The starting design was a nanobody set against the helices and strands of an ABM domain-containing protein from Burkholderiales.

Target sequence: MIRVIYRWRVDPERAEEFAAAWREVTRHIQQACPDARGSVLLKSQLDAHVYLAVARWDSIDAWRDSREAEDLVPAPLVERMRAAAGGPASYEIFDELPDWAPH

Starting nanobody: QVQLVESGGGLVQAGGSLRLSCAASGYTEDIVGMGWFRQAPGKEREGVAAMTTFRGKTLYADSVKGRFTISRDKGKNTVYLQMDSLKPEDTATYYCAARLDFLVVGGGYQWGQGTQVTVSS

In silico complex, binder last:
């Protein structure tokens, strides 16, 4: 299992628009990619511009395949999300480690 | 930003060969595929050959299958187009293109300046 963490800086006045577009993009990815195991969108408590999407994938190869796929998500949806964000995302990819936290 | 620099075009006789090169530089982490398009005068730009970044899958236009071969270097930032058994109808401006990650940067293509290929009878 891996996590991909995407980070956007979003104008707070366009946050609802961004979140709505992100939800539609994520729905298309989930429908097209059986190895995508869900995604959550987070808003920073410390910086109102910062949003994280945390996606879970079965493997890095499954995620890489989705990046190379053509027509995975309709271009107008992606354009709407990016326009609301005002710029590109950054991202980082992590392996899930065993849960070591006390219960 | 990504910059693309093409080379290797020129004039060749029918049945001859050329090898095109395209080097990507700058922020190449967003590239998910690279390939070649061509445009002849009075015609629309058409895809010729492409290779995906991570899996290295190749695609070819039917008109060039068996004659053209796309390849890349170990660093995956330079792609080549080997063009064999060239025909006059292959005469066109050849453009290198880099396909960009749709989610991170919104997709689309970064284009090279183009290099002329002319095949004489």
């Amino acid at each position: 299992m891996i996590r991909v963490i995407y980070r956007w800086r979003v104008d707070p006045e366009r946050a609802e628009e961004f979140a709505a577009a992100w939800r539609e993009v994520t729905r298309h990815i989930q429908q097209a990619c059986p190895d995508a195991r869900g995604s959550v969108l987070l808003k920073s408590q410390l910086d109102a511009h910062v949003y994280l999407a945390v996606a879970r994938w079965d493997s890095i190869d499954a995620w890489r395949d989705s990046r190379e796929a053509e027509d995975l998500v309709p271009a107008p949806l992606v354009e709407r999300m990016r326009a609301a964000a005002g710029g590109p995302a950054s991202y980082e990819i992590f392996d899930e480690l065993p849960d070591w936290a006390p219960h | 930003q990504v910059q693309l620099v093409e080379s290797g075009g020129g004039l060749v006789q029918a049945g001859g060969s050329l090898r095109l090169s395209c080097a990507a530089s700058g922020y190449t982490e967003d590239i998910v595929g690279m390939g070649w398009f061509r445009q002849a005068p009075g015609k629309e730009r058409e895809g010729v050959a492409a290779m995906t970044t991570f899996r290295g899958k190749t695609l070819y236009a039917d008109s060039v299958k068996g004659r053209f071969t796309i390849s890349r270097d170990k660093g995956k930032n330079t792609v080549y187009l080997q063009m064999d058994s060239l025909k006059p109808e292959d005469t066109a401006t050849y453009y290198c293109a880099a396909r960009l990650d749709f989610l991170v940067v919104g997709g689309g293509y970064q284009w090279g300046q183009g290099t002329q290929v002319t095949v004489s009878s």

Residues are numbered sequentially along each chain, not by an antibody scheme. The binder's CDR2 loop lay against target Arg64, Asp65 and Glu68. CDR1 touched target Arg67, while CDR3 paired with that arginine and laid hydrophobic side chains on Tyr6, Val78 and Tyr91.

All structures and binding effects here are computed estimates, presumably plausible but never measured. Each mutant was compared with the parent sequence, the best design up to that point.

## Asp101Gln

Binder Asp101 formed a salt bridge with target Arg67. With glutamine in its place, predicted binding was weaker. The mutant could not be placed reliably on the target, but removing the negative charge probably cost attraction to the arginine.

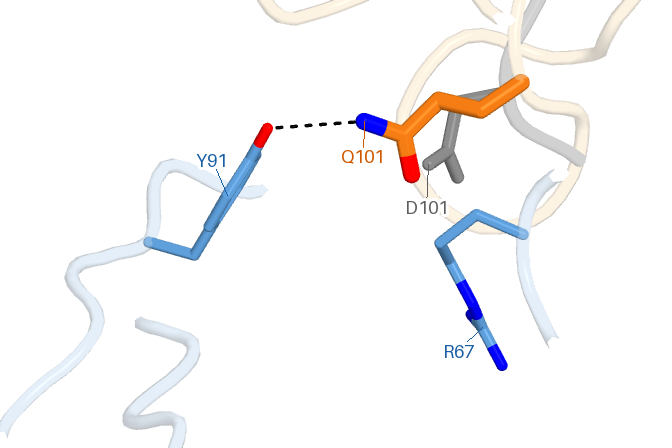
Asp101Gln near target Arg67 and Tyr91, with the old side chain gray, the new one orange and target residues blue. Here and below, any dashes link polar atoms that lie close in one sampled model; the discussion ignores those that don't recur across predictions.

## Phe54Arg

The binder's Phe54 rested against target Arg64 and Glu68, with a backbone hydrogen bond to the latter. Predicted affinity fell when it became arginine. No dependable pose emerged, though a positive charge may have been unwelcome beside Arg64.

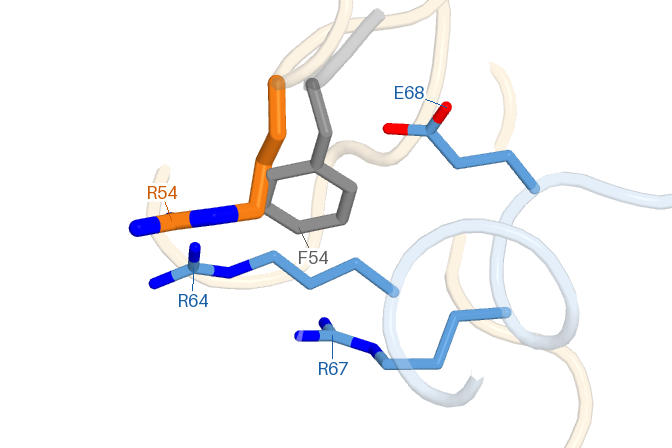
Phe54Arg beside target Arg64, Arg67 and Glu68.

## Arg99Gln and Gly106Asn

Binder Arg99 hydrogen-bonded to the backbone of target Glu68, and Gly106 grazed target Val78 and Arg82. Together, the mutations were predicted to destabilize the complex greatly. The new contacts were uncertain, and the lost charge could not be separated from the added bulk as a cause.

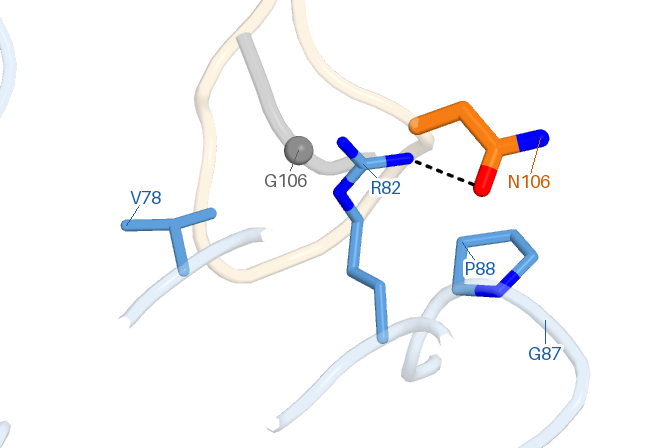
Gly106Asn near target Val78, Arg82 and Pro88.

## Thr52Asp and Arg55Tyr

Binder Thr52 and Arg55 both touched target Glu68, and Arg55 also made a salt bridge with target Asp65. The double mutant had far weaker predicted binding and no trustworthy pose. Adding an acid and removing a base plausibly suited this acidic patch poorly.

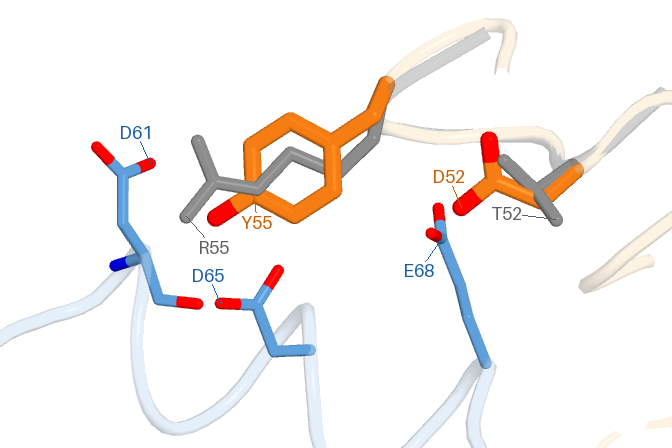
Thr52Asp and Arg55Tyr overlaid on the parent's pose, near target Asp61, Asp65 and Glu68.

## Phe54Asp and Gly106Trp

These mutations replaced the binder's ring against target Arg64 and Glu68 and its glycine beside target Val78 and Arg82. Predicted affinity fell sharply. With no reliable structure, either the new charge or crowding by tryptophan could have been responsible.

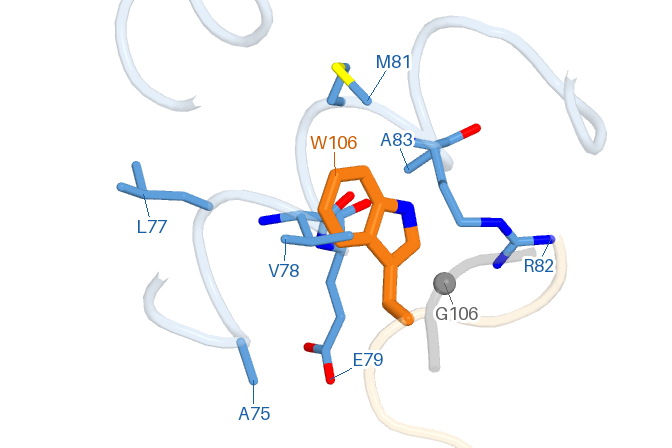
Gly106Trp overlaid on the parent's pose, near target Val78, Met81 and Arg82.

## Arg99Lys

Lysine replaced the binder arginine that bonded to the backbone of target Glu68. Predicted binding was about the same, and the parent sequence was retained. Lys99 formed a salt bridge with target Glu70, perhaps offsetting the lost hydrogen bond and the loss of binder Arg55's packing against Glu68.

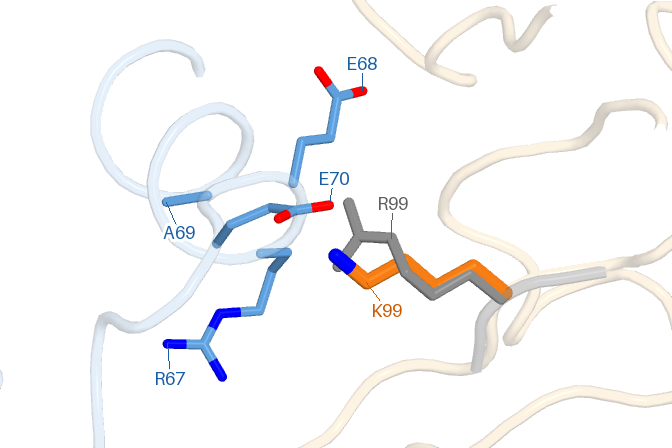
Arg99Lys near target Glu68 and Glu70.

## Phe54Asp

Here the only mutation was at binder Phe54, the ring lying against target Arg64 and Glu68. It was predicted to destabilize the complex severely, so aspartate needed no help from Gly106Trp to do harm. The pose was uncertain, but lost packing and repulsion from target Asp65 and Glu68 were likely causes.

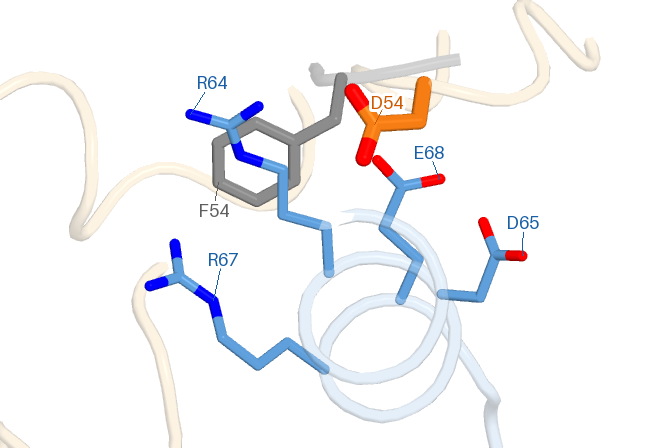
Phe54Asp among target Arg64, Asp65 and Glu68.

## Phe54His

Histidine put a smaller, polar ring where binder Phe54 met target Arg64 and Glu68. Predicted affinity rose, and this mutant became the parent sequence. His54 kept the Arg64 packing and the backbone bond to Glu68, and added a hydrogen bond to target Asp61. A ring able to hydrogen-bond apparently suited this polar surface. Among other shifts, binder Glu29 gained a backbone hydrogen bond to target Arg67, and binder Leu103 traded Arg67 for target Trp22.

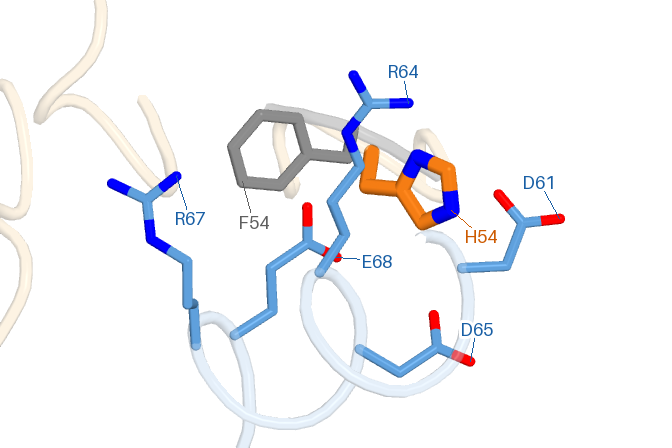
Phe54His with target Asp61, Arg64 and Glu68.

## His54Val and Gly106Phe

Binder His54 engaged target Asp61, Arg64 and Glu68, while Gly106 only brushed target Val78 and Arg82. Changing both made predicted binding much weaker and left the pose unresolved. Valine cannot supply histidine's side-chain hydrogen bond, and phenylalanine may have lacked room, but neither effect was isolated.

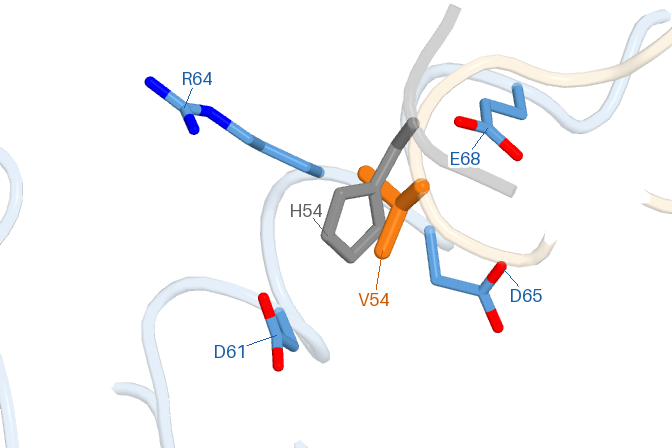
His54Val with target Asp61, Arg64 and Glu68.

## Glu29Phe

In CDR1, Glu29 made a backbone hydrogen bond to target Arg67. Phenylalanine left predicted affinity essentially unchanged, so the parent sequence stood. Phe29 preserved that bond and nestled against target Trp63, Tyr91 and Ile93. However, binder Val104 lost its backbone bond to target Ala89, possibly cancelling the gain.

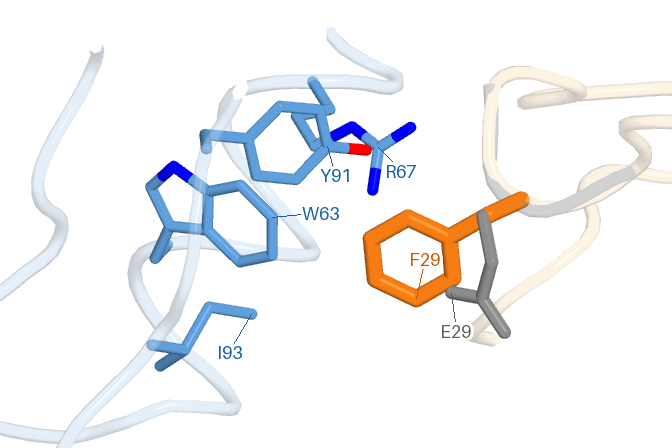
Glu29Phe beside target Trp63, Arg67, Tyr91 and Ile93.

## Phe102Leu

Binder Phe102 lay on target Leu72, Val73 and Val78. Leucine was predicted to stabilize the complex and was carried forward. It contacted target Ala75 and Val78, suggesting that a smaller hydrophobic side chain fitted this patch more comfortably.

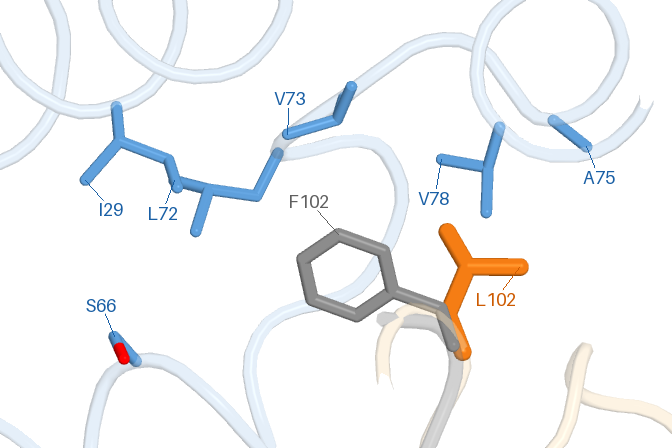
Phe102Leu among target Leu72, Val73, Ala75 and Val78.

## Arg55Ile

The binder's Arg55 leaned on target Asp65, formed a salt bridge with it and made a backbone hydrogen bond to target Glu68. With isoleucine, predicted affinity dropped steeply. The packing and backbone bond survived, which pointed to the missing salt bridge as the cause.

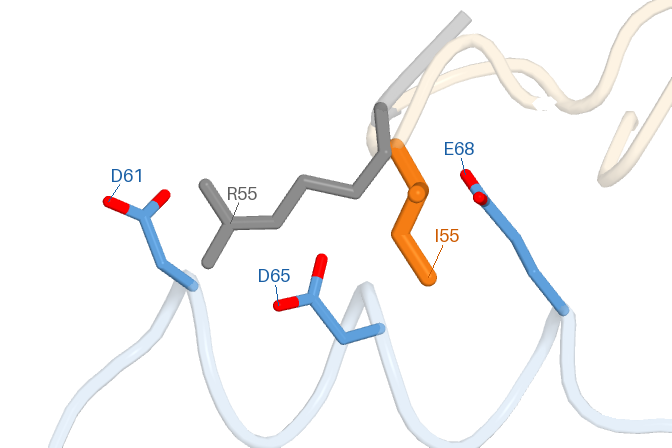
Arg55Ile near target Asp61, Asp65 and Glu68.

## Glu29Phe and Val105Ser

Binder Glu29 and Val105 made backbone hydrogen bonds to target Arg67 and Arg82, respectively. Predicted binding was stronger with both mutations, and both entered the parent sequence. Phe29 again met target Trp63, Tyr91 and Ile93, while Ser105 scarcely reached Arg82. Binder Asp30 gained a hydrogen bond to Tyr91, and binder Leu103 moved from target Trp22 to Trp8. Since Glu29Phe alone had been neutral, serine may have helped the loop settle, although the intervening Phe102Leu mutation could also have mattered.

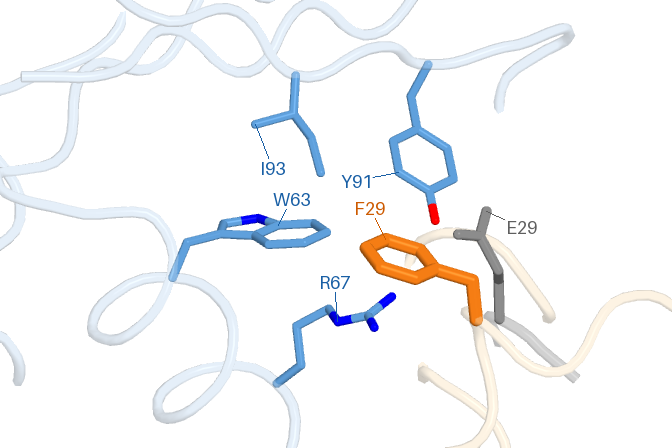
Glu29Phe with target Trp63, Arg67, Tyr91 and Ile93.

## Leu102Tyr

Binder Leu102 sat against target Ala75 and Val78. Tyrosine was predicted to destabilize the complex markedly. It kept only the Val78 contact, and neighbouring binder Leu103 lost a backbone hydrogen bond to target Arg82. The larger, more polar ring probably disturbed the loop's fit.

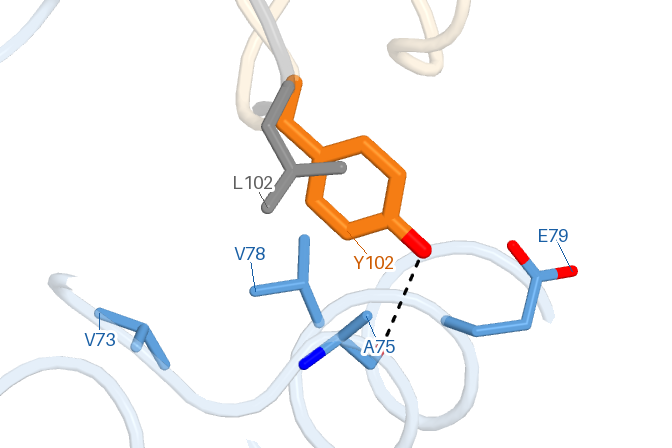
Leu102Tyr near target Val73, Ala75 and Val78.

## Leu103Arg

Binder Leu103 was tucked against target Tyr6, Trp8 and Met81, with a backbone bond to Arg82. Arginine gave far weaker predicted binding. It turned instead to target Ser66 and Arg67, where a hydrogen bond and some packing apparently could not replace the hydrophobic contacts.

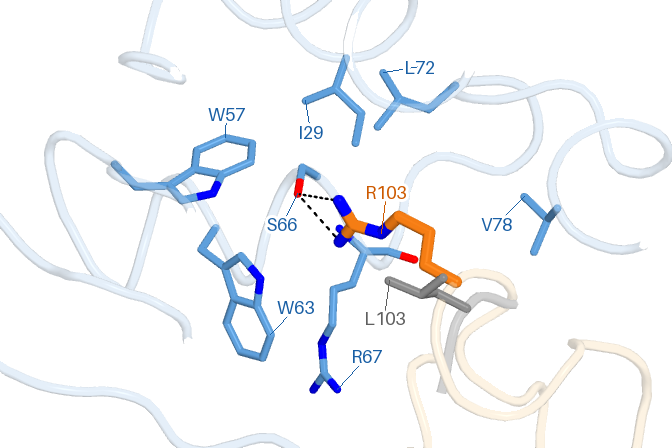
Leu103Arg near target Trp63, Ser66 and Arg67.

## Asp101Glu

This mutation lengthened binder Asp101, which lay against target Arg67 in a salt bridge. Predicted affinity held about level, and aspartate was retained. Glu101 touched Arg67 without the bridge, while binder Val104 gained a contact and Thr52 and Leu103 lost packing. Taken with Asp101Gln, this suggested that negative charge mattered more than exact pairing.

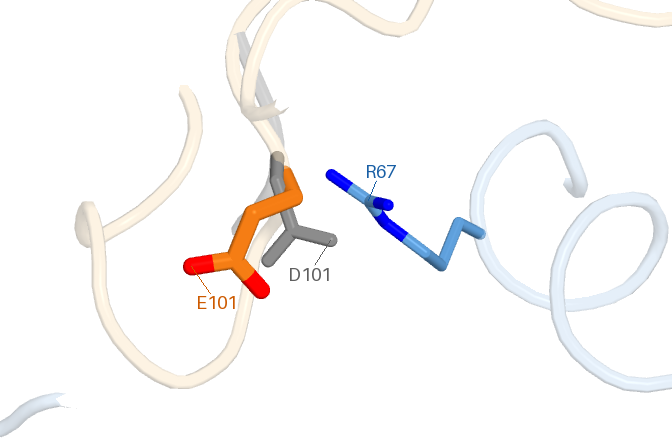
Asp101Glu beside target Arg67.

## The resulting design

The best design combined Glu29Phe, Phe54His, Phe102Leu and Val105Ser. Its predicted binding was far stronger than that of the starting design, although confidence in the modelled interface was only moderate.

Final nanobody: QVQLVESGGGLVQAGGSLRLSCAASGYTFDIVGMGWFRQAPGKEREGVAAMTTHRGKTLYADSVKGRFTISRDKGKNTVYLQMDSLKPEDTATYYCAARLDLLVSGGGYQWGQGTQVTVSS

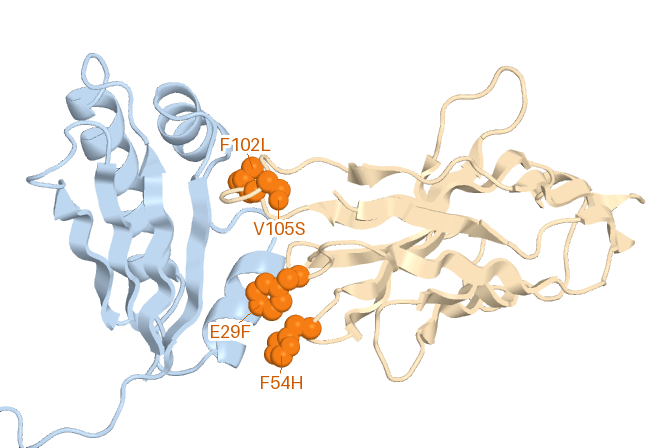
The final complex, with the target pale blue, the binder pale orange and side chains that differ from the start as orange spheres.

Against this target, the predictions favor a binder that matches a charged surface and an adjoining hydrophobic one. On the charged side, they favor histidine at binder position 54 for target Asp61 and Arg64, arginine at 55 for target Asp65, and an acid at 101 near target Arg67. Either arginine or lysine serves at 99.

On the hydrophobic side, they favor leucine at binder position 102 for target Ala75 and Val78, and at 103 for target Tyr6, Trp8 and Met81. Phenylalanine at 29 covers target Trp63, Tyr91 and Ile93, though its predicted benefit appeared only alongside serine at 105.

They disfavor arginine or aspartate at 54, loss of charge at 55 or 101, bulky rings at 102 and arginine at 103. Glycine is the cautious choice at 106, where larger residues fared poorly but were never tried alone.